The target is a SUF system NifU family Fe-S cluster assembly protein.

Target sequence: MATQKKTGNLKELYKKLVIEHARKPQNFGCMELHSDSSKGVNPLCGDKIKIYILQEKGHISKISFEGVGCAISIASASLLTETLKNQSVAQAKKYAKNFIMIMNSNHESSENKKKFNNRDLETLMAVKDFPTRIKCATLCWQTFLSAIEGKDIVVTTE

Starting minibinder sequence: DEELDELFDRMERLPLPEPEFDPETRAELREAFKAQIRRYDRVARSHPEDFPSYEEFKRDLRENPEVLRAFKHRFYGAFFPEFYEEEVRRLQ

Co-folded model of the target and the binder:
């Protein structure tokens, strides 16, 4: 039934995940009261995204994004906000750096697998097989790091 | 809304290859298409210095077949990336 389709077909899981987040992204919108924000652009795909963060006592109490662009960039940003909200800033930074490193590597290591325990993000990592799409998936994570590290720049994939 | 449904139908009818998908997936893609275009409206109104106007965006999709064709490839390519990669390789 539905269980067999979901466990046996990464291609189908990827499609459903990206469609669902493109339809209903999590935490979409601007944030009037925020401690950090940054913009990122991918000129090759036309992606433009802004990340808003509210830090409280070393933790991410709220995180949101706005953006336009391909469904991969929207889905990745949606998952980012779901994954990083309520985490400590230190853990969120480590998580984001690890995601970017994995997506940009030619081979996964067992060390990187141990740092990831999120089925939806692992499903999104299928874009590694399509190099032109990697930047769509990583833009928001680089933009998050710029925001939380206090950099006053527009992140660009180029 | 009927305008966006018509635009999706026009995109579907473009003489371009597209992956085959069942009616349930087509309905989901239609809703994703509409949500993406509506989201553009919200973002462009909030940040007019950063994004082209919503009306300019819609006009380009409606009136310029090459713009709609490029949008179709980018739109489906996000959900079916292997299909897009195969088409590029075949053309080379």
């Amino acid at each position: 039934m539905a269980t067999q389709k979901k466990t046996g077909n990464l291609k189908e899981l990827y499609k459903k995940l990206v469609i669902e987040h493109a339809r209903k992204p999590q935490n979409f919108g601007c944030m009037e009261l925020h401690s950090d924000s940054s913009k990122g652009v991918n000129p090759l795909c036309g992606d433009k995204i802004k990340i808003y963060i509210l830090q409280e006592k070393g933790h991410i109490s709220k995180i949101s994004f706005e953006g336009v662009g391909c469904a991969i960039s929207i889905a990745s940003a949606s998952l980012l906000t779901e994954t990083l909200k309520n985490q400590s800033v230190a853990q969120a930074k480590k998580y984001a750096k690890n995601f970017i490193m994995i997506m940009n590597s030619n081979h996964e290591s067992s060390e990187n697998k141990k740092k990831f325990n999120n089925r939806d993000l692992e499903t999104l990592m299928a874009v590694k097989d399509f190099p032109t799409r990697i930047k769509c998936a990583t833009l928001c994570w680089q933009t998050f790091l710029s925001a939380i590290e206090g950099k006053d720049i527009v992140v660009t994939t180029e | 809304d009927e305008e966006l449904d018509e635009l999706f139908d026009r995109m579907e009818r473009l003489p371009l290859p597209e992956p085959e998908f069942d009616p349930e997936t087509r309905a989901e893609l239609r809703e994703a298409f509409k949500a993406q275009i509506r989201r553009y409206d919200r973002v462009a109104r909030s940040h007019p210095e950063d994004f082209p106007s919503y009306e300019e965006f819609k006009r380009d999709l409606r009136e310029n077949p090459e713009v709609l064709r490029a949008f179709k490839h980018r739109f489906y390519g996000a959900f079916f990336p292997e299909f897009y990669e195969e088409e590029v390789r075949r053309l080379q």

All structures and binding outcomes here are computed predictions, not measurements.

## Variant 1

What are the binder replacements R39N and P81I likely to do to binding? Likely enhance it, and both are kept. Ile81 retains proline's contacts with target Tyr14 and Phe130 and also reaches Ile72 and Arg133. Asn39 still meets target Phe28 but gives up Pro25 and a hydrogen bond to the Ala22 backbone. Fuller hydrophobic packing at position 81 may outweigh those losses, though neither replacement is tested alone.

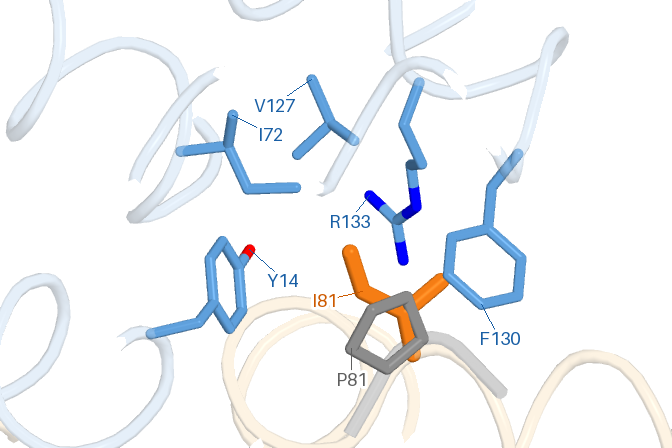
P81I beside target Tyr14, Ile72, Phe130 and Arg133, with the old side chain gray, the new one orange and target residues blue. Each close-up shows one of several predicted models, with close polar atoms joined by dashes; a bond that most other predictions lack is treated as absent in the text.

## Variant 2

What happens to binding with E31Y, A78K and E82N? It likely drops sharply, and no reliable complex emerges. Binder Ala78 lies against target Ala71 and Ile72, where a long, charged lysine may not fit. Replacing binder Glu82 also removes a salt bridge to target Lys11.

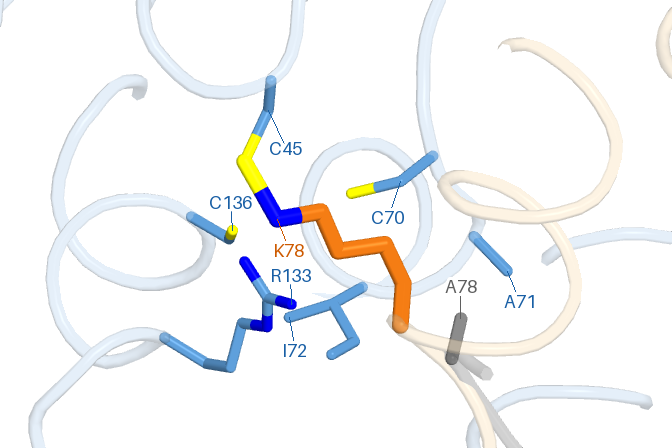
A78K near target Cys70, Ala71, Ile72 and Arg133.

## Variant 3

Do S46N and E85M improve complementarity with the target? No, predicted binding is about unchanged, so neither is kept. Binder Asn46, like serine, only grazes target Cys30 and Glu66. Met85 exchanges a hydrogen bond to target Thr132 for contact with Phe130, perhaps an even trade.

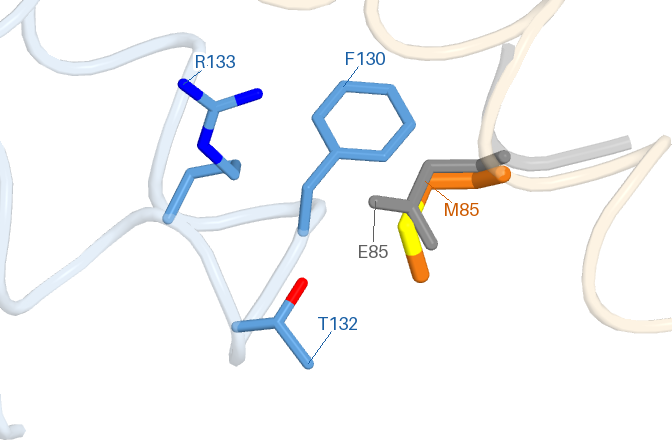
E85M beside target Phe130, Thr132 and Arg133.

## Variant 4

Do A32V, F79Y and F80L help or harm binding? They are predicted to harm it badly, leaving the binder's placement uncertain. Binder Phe79 nestles among target Val18, Ile19, Ala22 and Ala71, a nonpolar patch that may not tolerate a hydroxyl. Valine at binder position 32 could also crowd target Ala22.

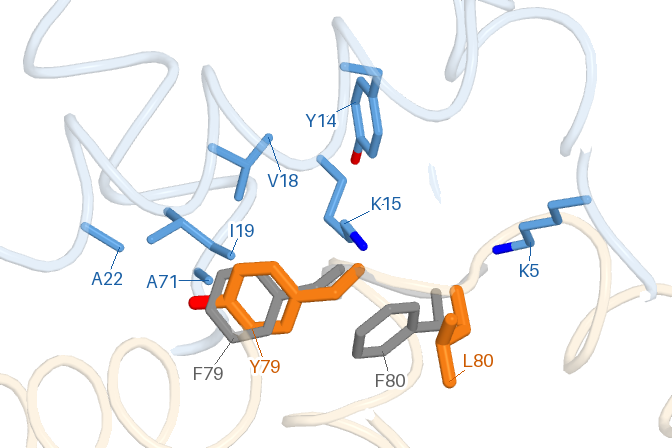
F79Y and F80L near target Lys15, Val18, Ile19 and Ala22.

## Variant 5

Are F79L and F80D worth making? Probably not; binding is predicted to fall. Binder Asp80 gains a salt bridge to target Lys15, but Leu79 holds only target Val18 and Ile19, losing Ala22 and Ala71. Leucine may be too small to fill the ring's space.

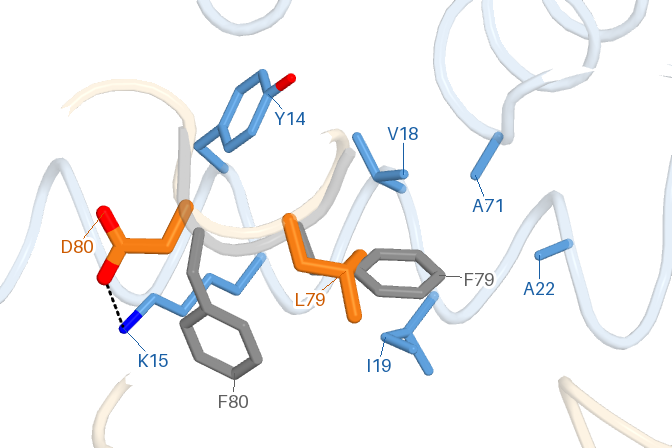
F79L and F80D near target Lys15, Val18, Ile19 and Ala71.

## Variant 6

Do S46L, F79D and E85Q raise, lower or preserve binding? They lower predicted binding steeply, with no dependable bound arrangement. The likeliest cause is binder Asp79, since burying a charge against target Val18 and Ile19 would strip away its water without supplying a partner.

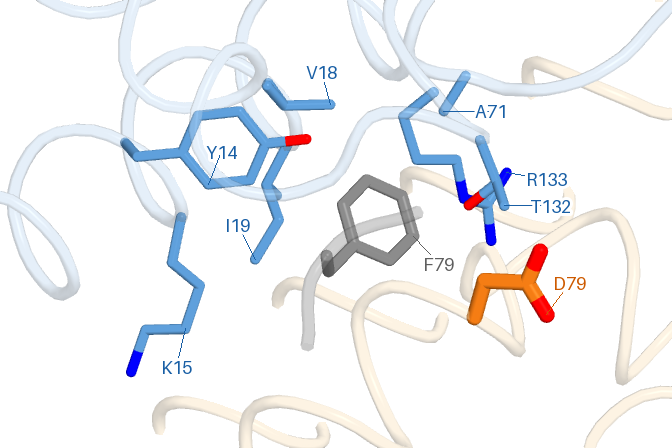
F79D, with the variant laid onto the earlier design's pose, near target Val18, Ile19 and Ala71.

## Variant 7

What are A32G and Y40M likely to do to binding? Likely diminish it greatly. Binder Met40 makes fuller contact with target Val68, but Gly32 scarcely reaches target Ala22 and Arg23, and binder Leu29 loses target Ile19. Glycine may both leave a gap and loosen the binder's second helix.

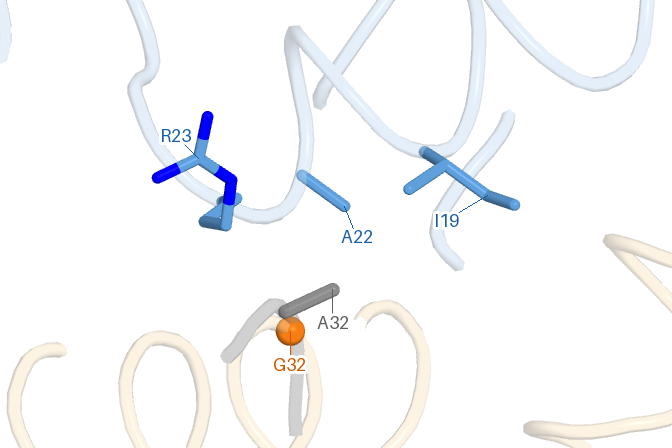
A32G beside target Ile19, Ala22 and Arg23.

## Variant 8

What happens to binding with Y40R and A78M? It likely goes down. Binder Arg40 rests on target Val68 and Met78 adds target Cys70 and Arg133, but the binder's Gly77 backbone loses its hydrogen bond to that arginine. Methionine's bulk may disturb an already close fit.

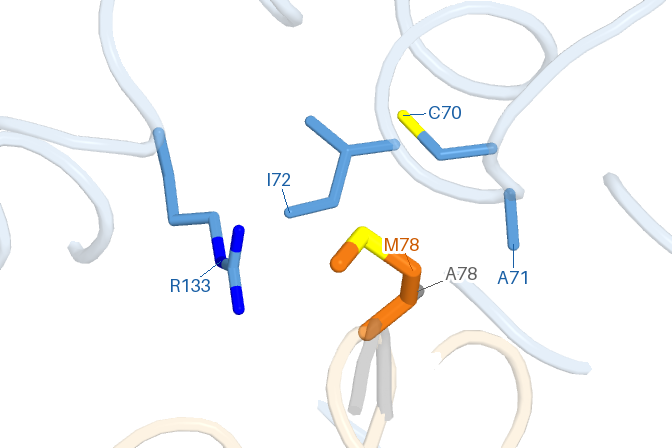
A78M among target Cys70, Ala71, Ile72 and Arg133.

## Variant 9

Do E28L and S46R improve the fit at the interface? No, modelled binding stays about level. Binder Leu28 now meets target Arg23, and Arg46 meets target Cys30 without forming a salt bridge. These contacts apparently add little, and variant 1 remains the best design so far.

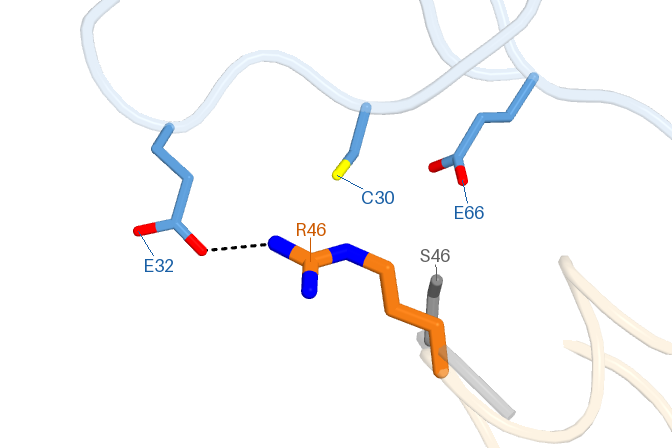
S46R near target Cys30, Glu32 and Glu66.

## Variant 10

Put plainly, do S46R and F51L help or harm? They help predicted binding, and both carry forward. Binder Arg46 again touches target Cys30, but now also hydrogen-bonds to Tyr52 and forms a salt bridge with Glu66. Leu51, in a binder loop, keeps target Val68 and releases Lys48. Since S46R brings no gain in variant 9, the leucine may help directly or let the arginine settle differently.

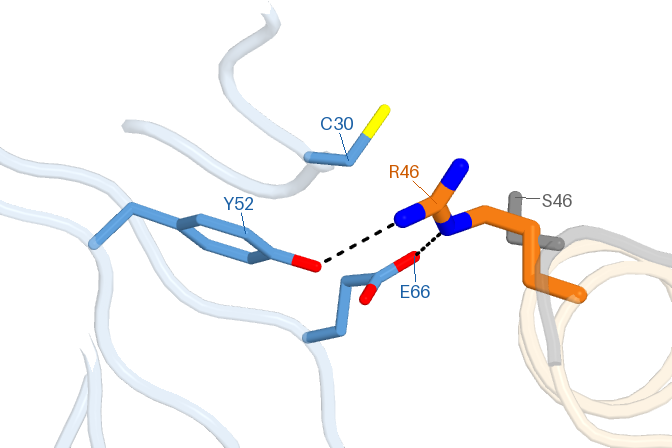
S46R beside target Cys30, Tyr52 and Glu66.

## Variant 11

Are R46V, G77E and F79L worth it? Probably not; a large fall in binding is predicted. Binder Val46 loses the polar links to target Tyr52 and Glu66, and Leu79 again misses target Ala22 and Ala71. Binder Glu77 trades a backbone hydrogen bond to target Arg133 for a salt bridge, which apparently cannot compensate.

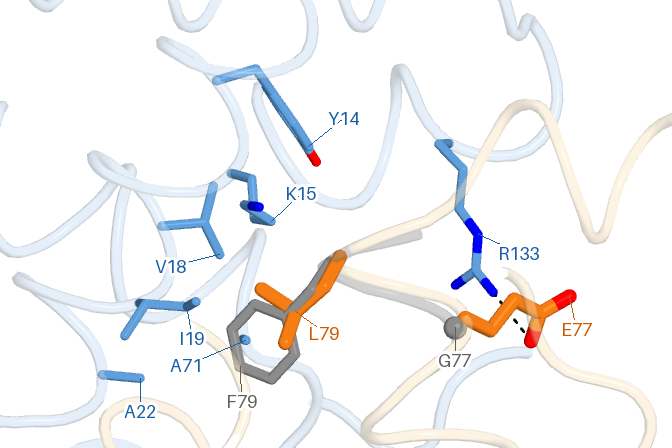
F79L and G77E near target Val18, Ile19, Ala71 and Arg133.

## Variant 12

Do V43K, R46I and A78M raise, lower or preserve binding? They lower computed binding drastically, and the binder cannot be placed reliably. Binder Lys43 brings charge where valine meets target Phe28 and Val68, Ile46 cannot pair with target Glu66, and Met78 again adds bulk. Any of these could contribute.

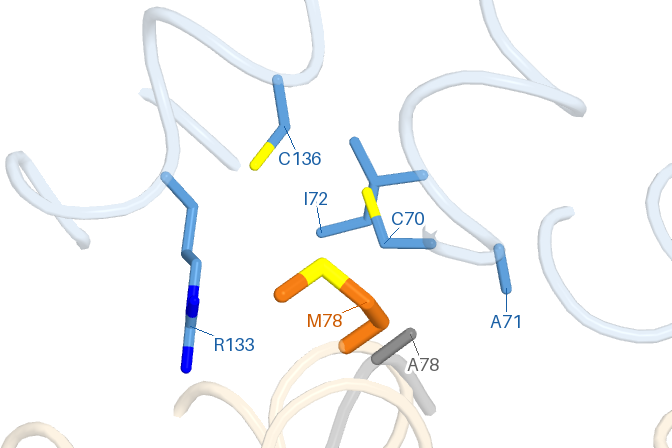
A78M near target Cys70, Ala71, Ile72 and Cys136.

## Variant 13

What are R74Y and F79Y likely to do to binding? Likely diminish it. Binder Tyr74 gains hydrogen bonds to the backbones of target Cys45 and Cys70, while Tyr79 stays in the nonpolar patch but loses target Ala22. Burying the hydroxyl at position 79 may cost more than the new bonds return.

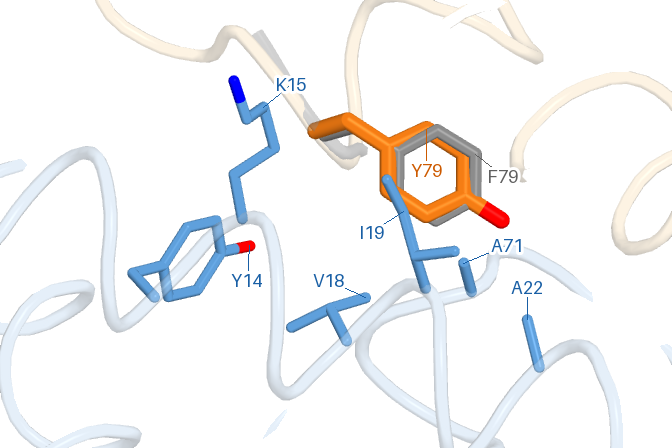
F79Y among target Val18, Ile19, Ala22 and Ala71.

## Variant 14

What happens to binding with A32L, N39A and I81L? It likely falls a long way. Binder Leu32 adds target Ile19, and Leu81 swaps target Ile72 for Val127. Meanwhile, binder Ala39 only brushes target Phe28, and Arg42 loses it altogether. The larger residue at position 32 may push the second helix out of place.

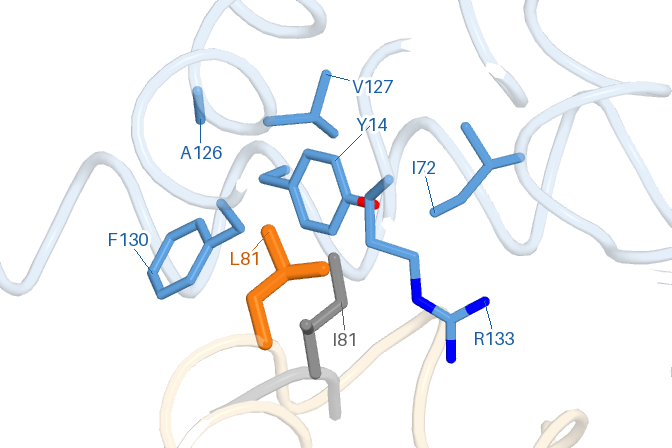
I81L near target Tyr14, Ile72, Val127 and Phe130.

## Variant 15

Do L51M and F79Y improve complementarity? No, predicted binding is much worse. Binder Met51 keeps target Val68, and Tyr79 again loses target Ala22. The hydroxyl remains a suspect, but these small contact changes do not explain the size of the drop.

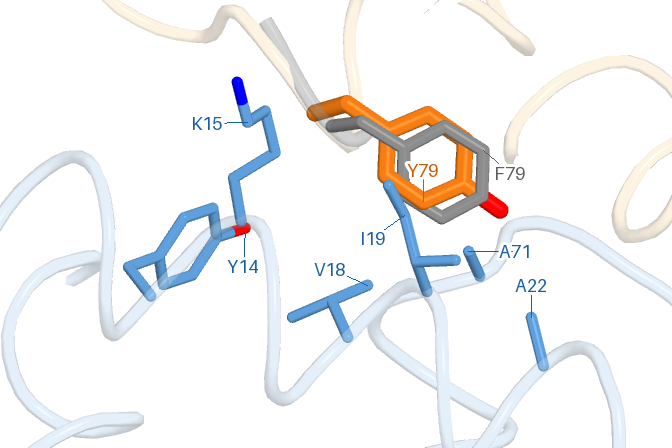
F79Y beside target Val18, Ile19, Ala22 and Ala71.

## Variant 16

Do T25V and A32L help or harm binding? They are expected to harm it severely. Binder Val25 loses target Lys15. Leu32 touches target Ala22 and Arg23, but binder Arg42 again leaves target Phe28, as in variant 14, suggesting that leucine wedges the helix away.

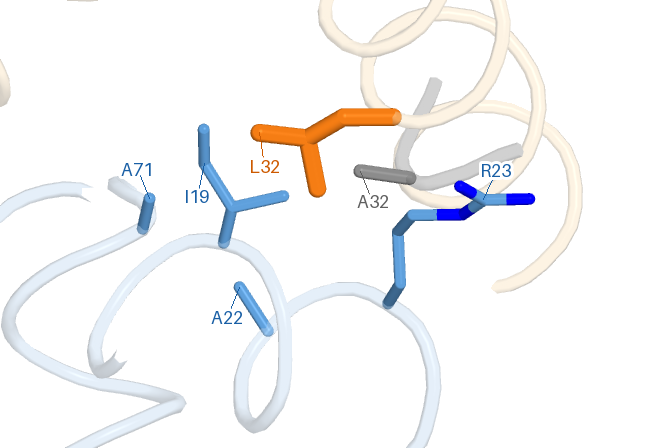
A32L near target Ile19, Ala22 and Arg23.

## Variant 17

Are L29I, I37L and Y54L worth making? Probably, yes. A gain in binding is predicted, and all three are kept. Binder Ile29 meets target Ile19 just as leucine does, while positions 37 and 54 make no lasting target contact before or after. The contacts do not explain the gain; packing within the binder might.

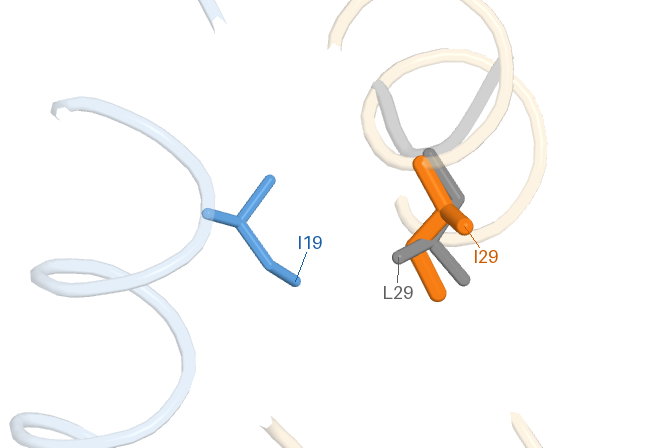
L29I beside target Ile19.

## Variant 18

Do E28L and R46N raise, lower or preserve binding? They roughly preserve predicted binding, and neither is kept. Binder Leu28 reaches target Arg23. Asn46 gives up arginine's salt bridge and its link to target Tyr52, but it and binder His47 now hydrogen-bond to target Glu66, which may compensate.

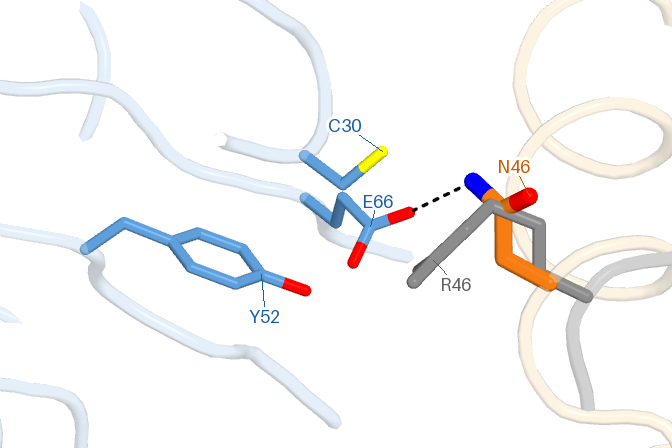
R46N near target Cys30, Tyr52 and Glu66.

## What the target wants

The best design overall is variant 17, carrying L29I, I37L, R39N, S46R, F51L, Y54L and P81I. Its predicted binding is far better than the starting design's, and its interface is modelled with confidence.

Final sequence: DEELDELFDRMERLPLPEPEFDPETRAEIREAFKAQLRNYDRVARRHPEDLPSLEEFKRDLRENPEVLRAFKHRFYGAFFIEFYEEEVRRLQ

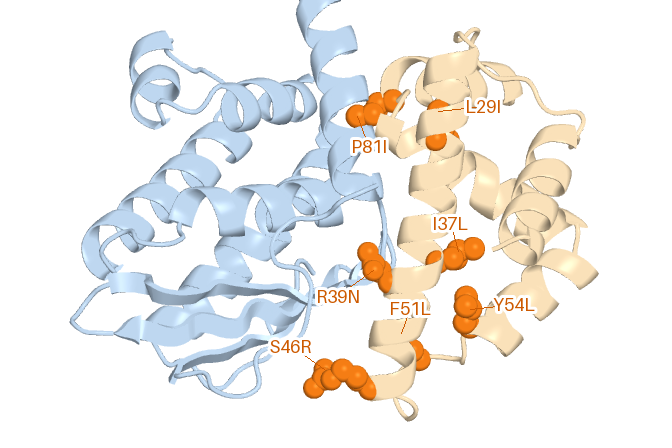
The whole final complex, with the target pale blue, the binder pale orange and side chains that differ from the start as orange spheres.

The predictions favor closely fitted hydrophobic side chains, though every variant combines replacements, so each position's role is inferred. Binder Phe79 suits target Val18, Ile19 and Ala71, while Ile81 suits target Tyr14, Ile72 and Phe130. Alanine is favored at binder positions 32 and 78, and the backbones of Gly77 and Ala78 hydrogen-bond to target Arg133 and Tyr14, respectively.

Binder Ile29 covers target Ile19, and Val43 and Leu51 cover target Val68. Binder Glu82 pairs with target Lys11, and position 46 appears to suit a polar partner for target Glu66, either arginine or asparagine.

The predictions disfavor leucine, tyrosine or aspartate at binder position 79, long side chains at 78, and either glycine or extra bulk at 32. Every variant carrying one of these fares worse, even when it gains contacts elsewhere.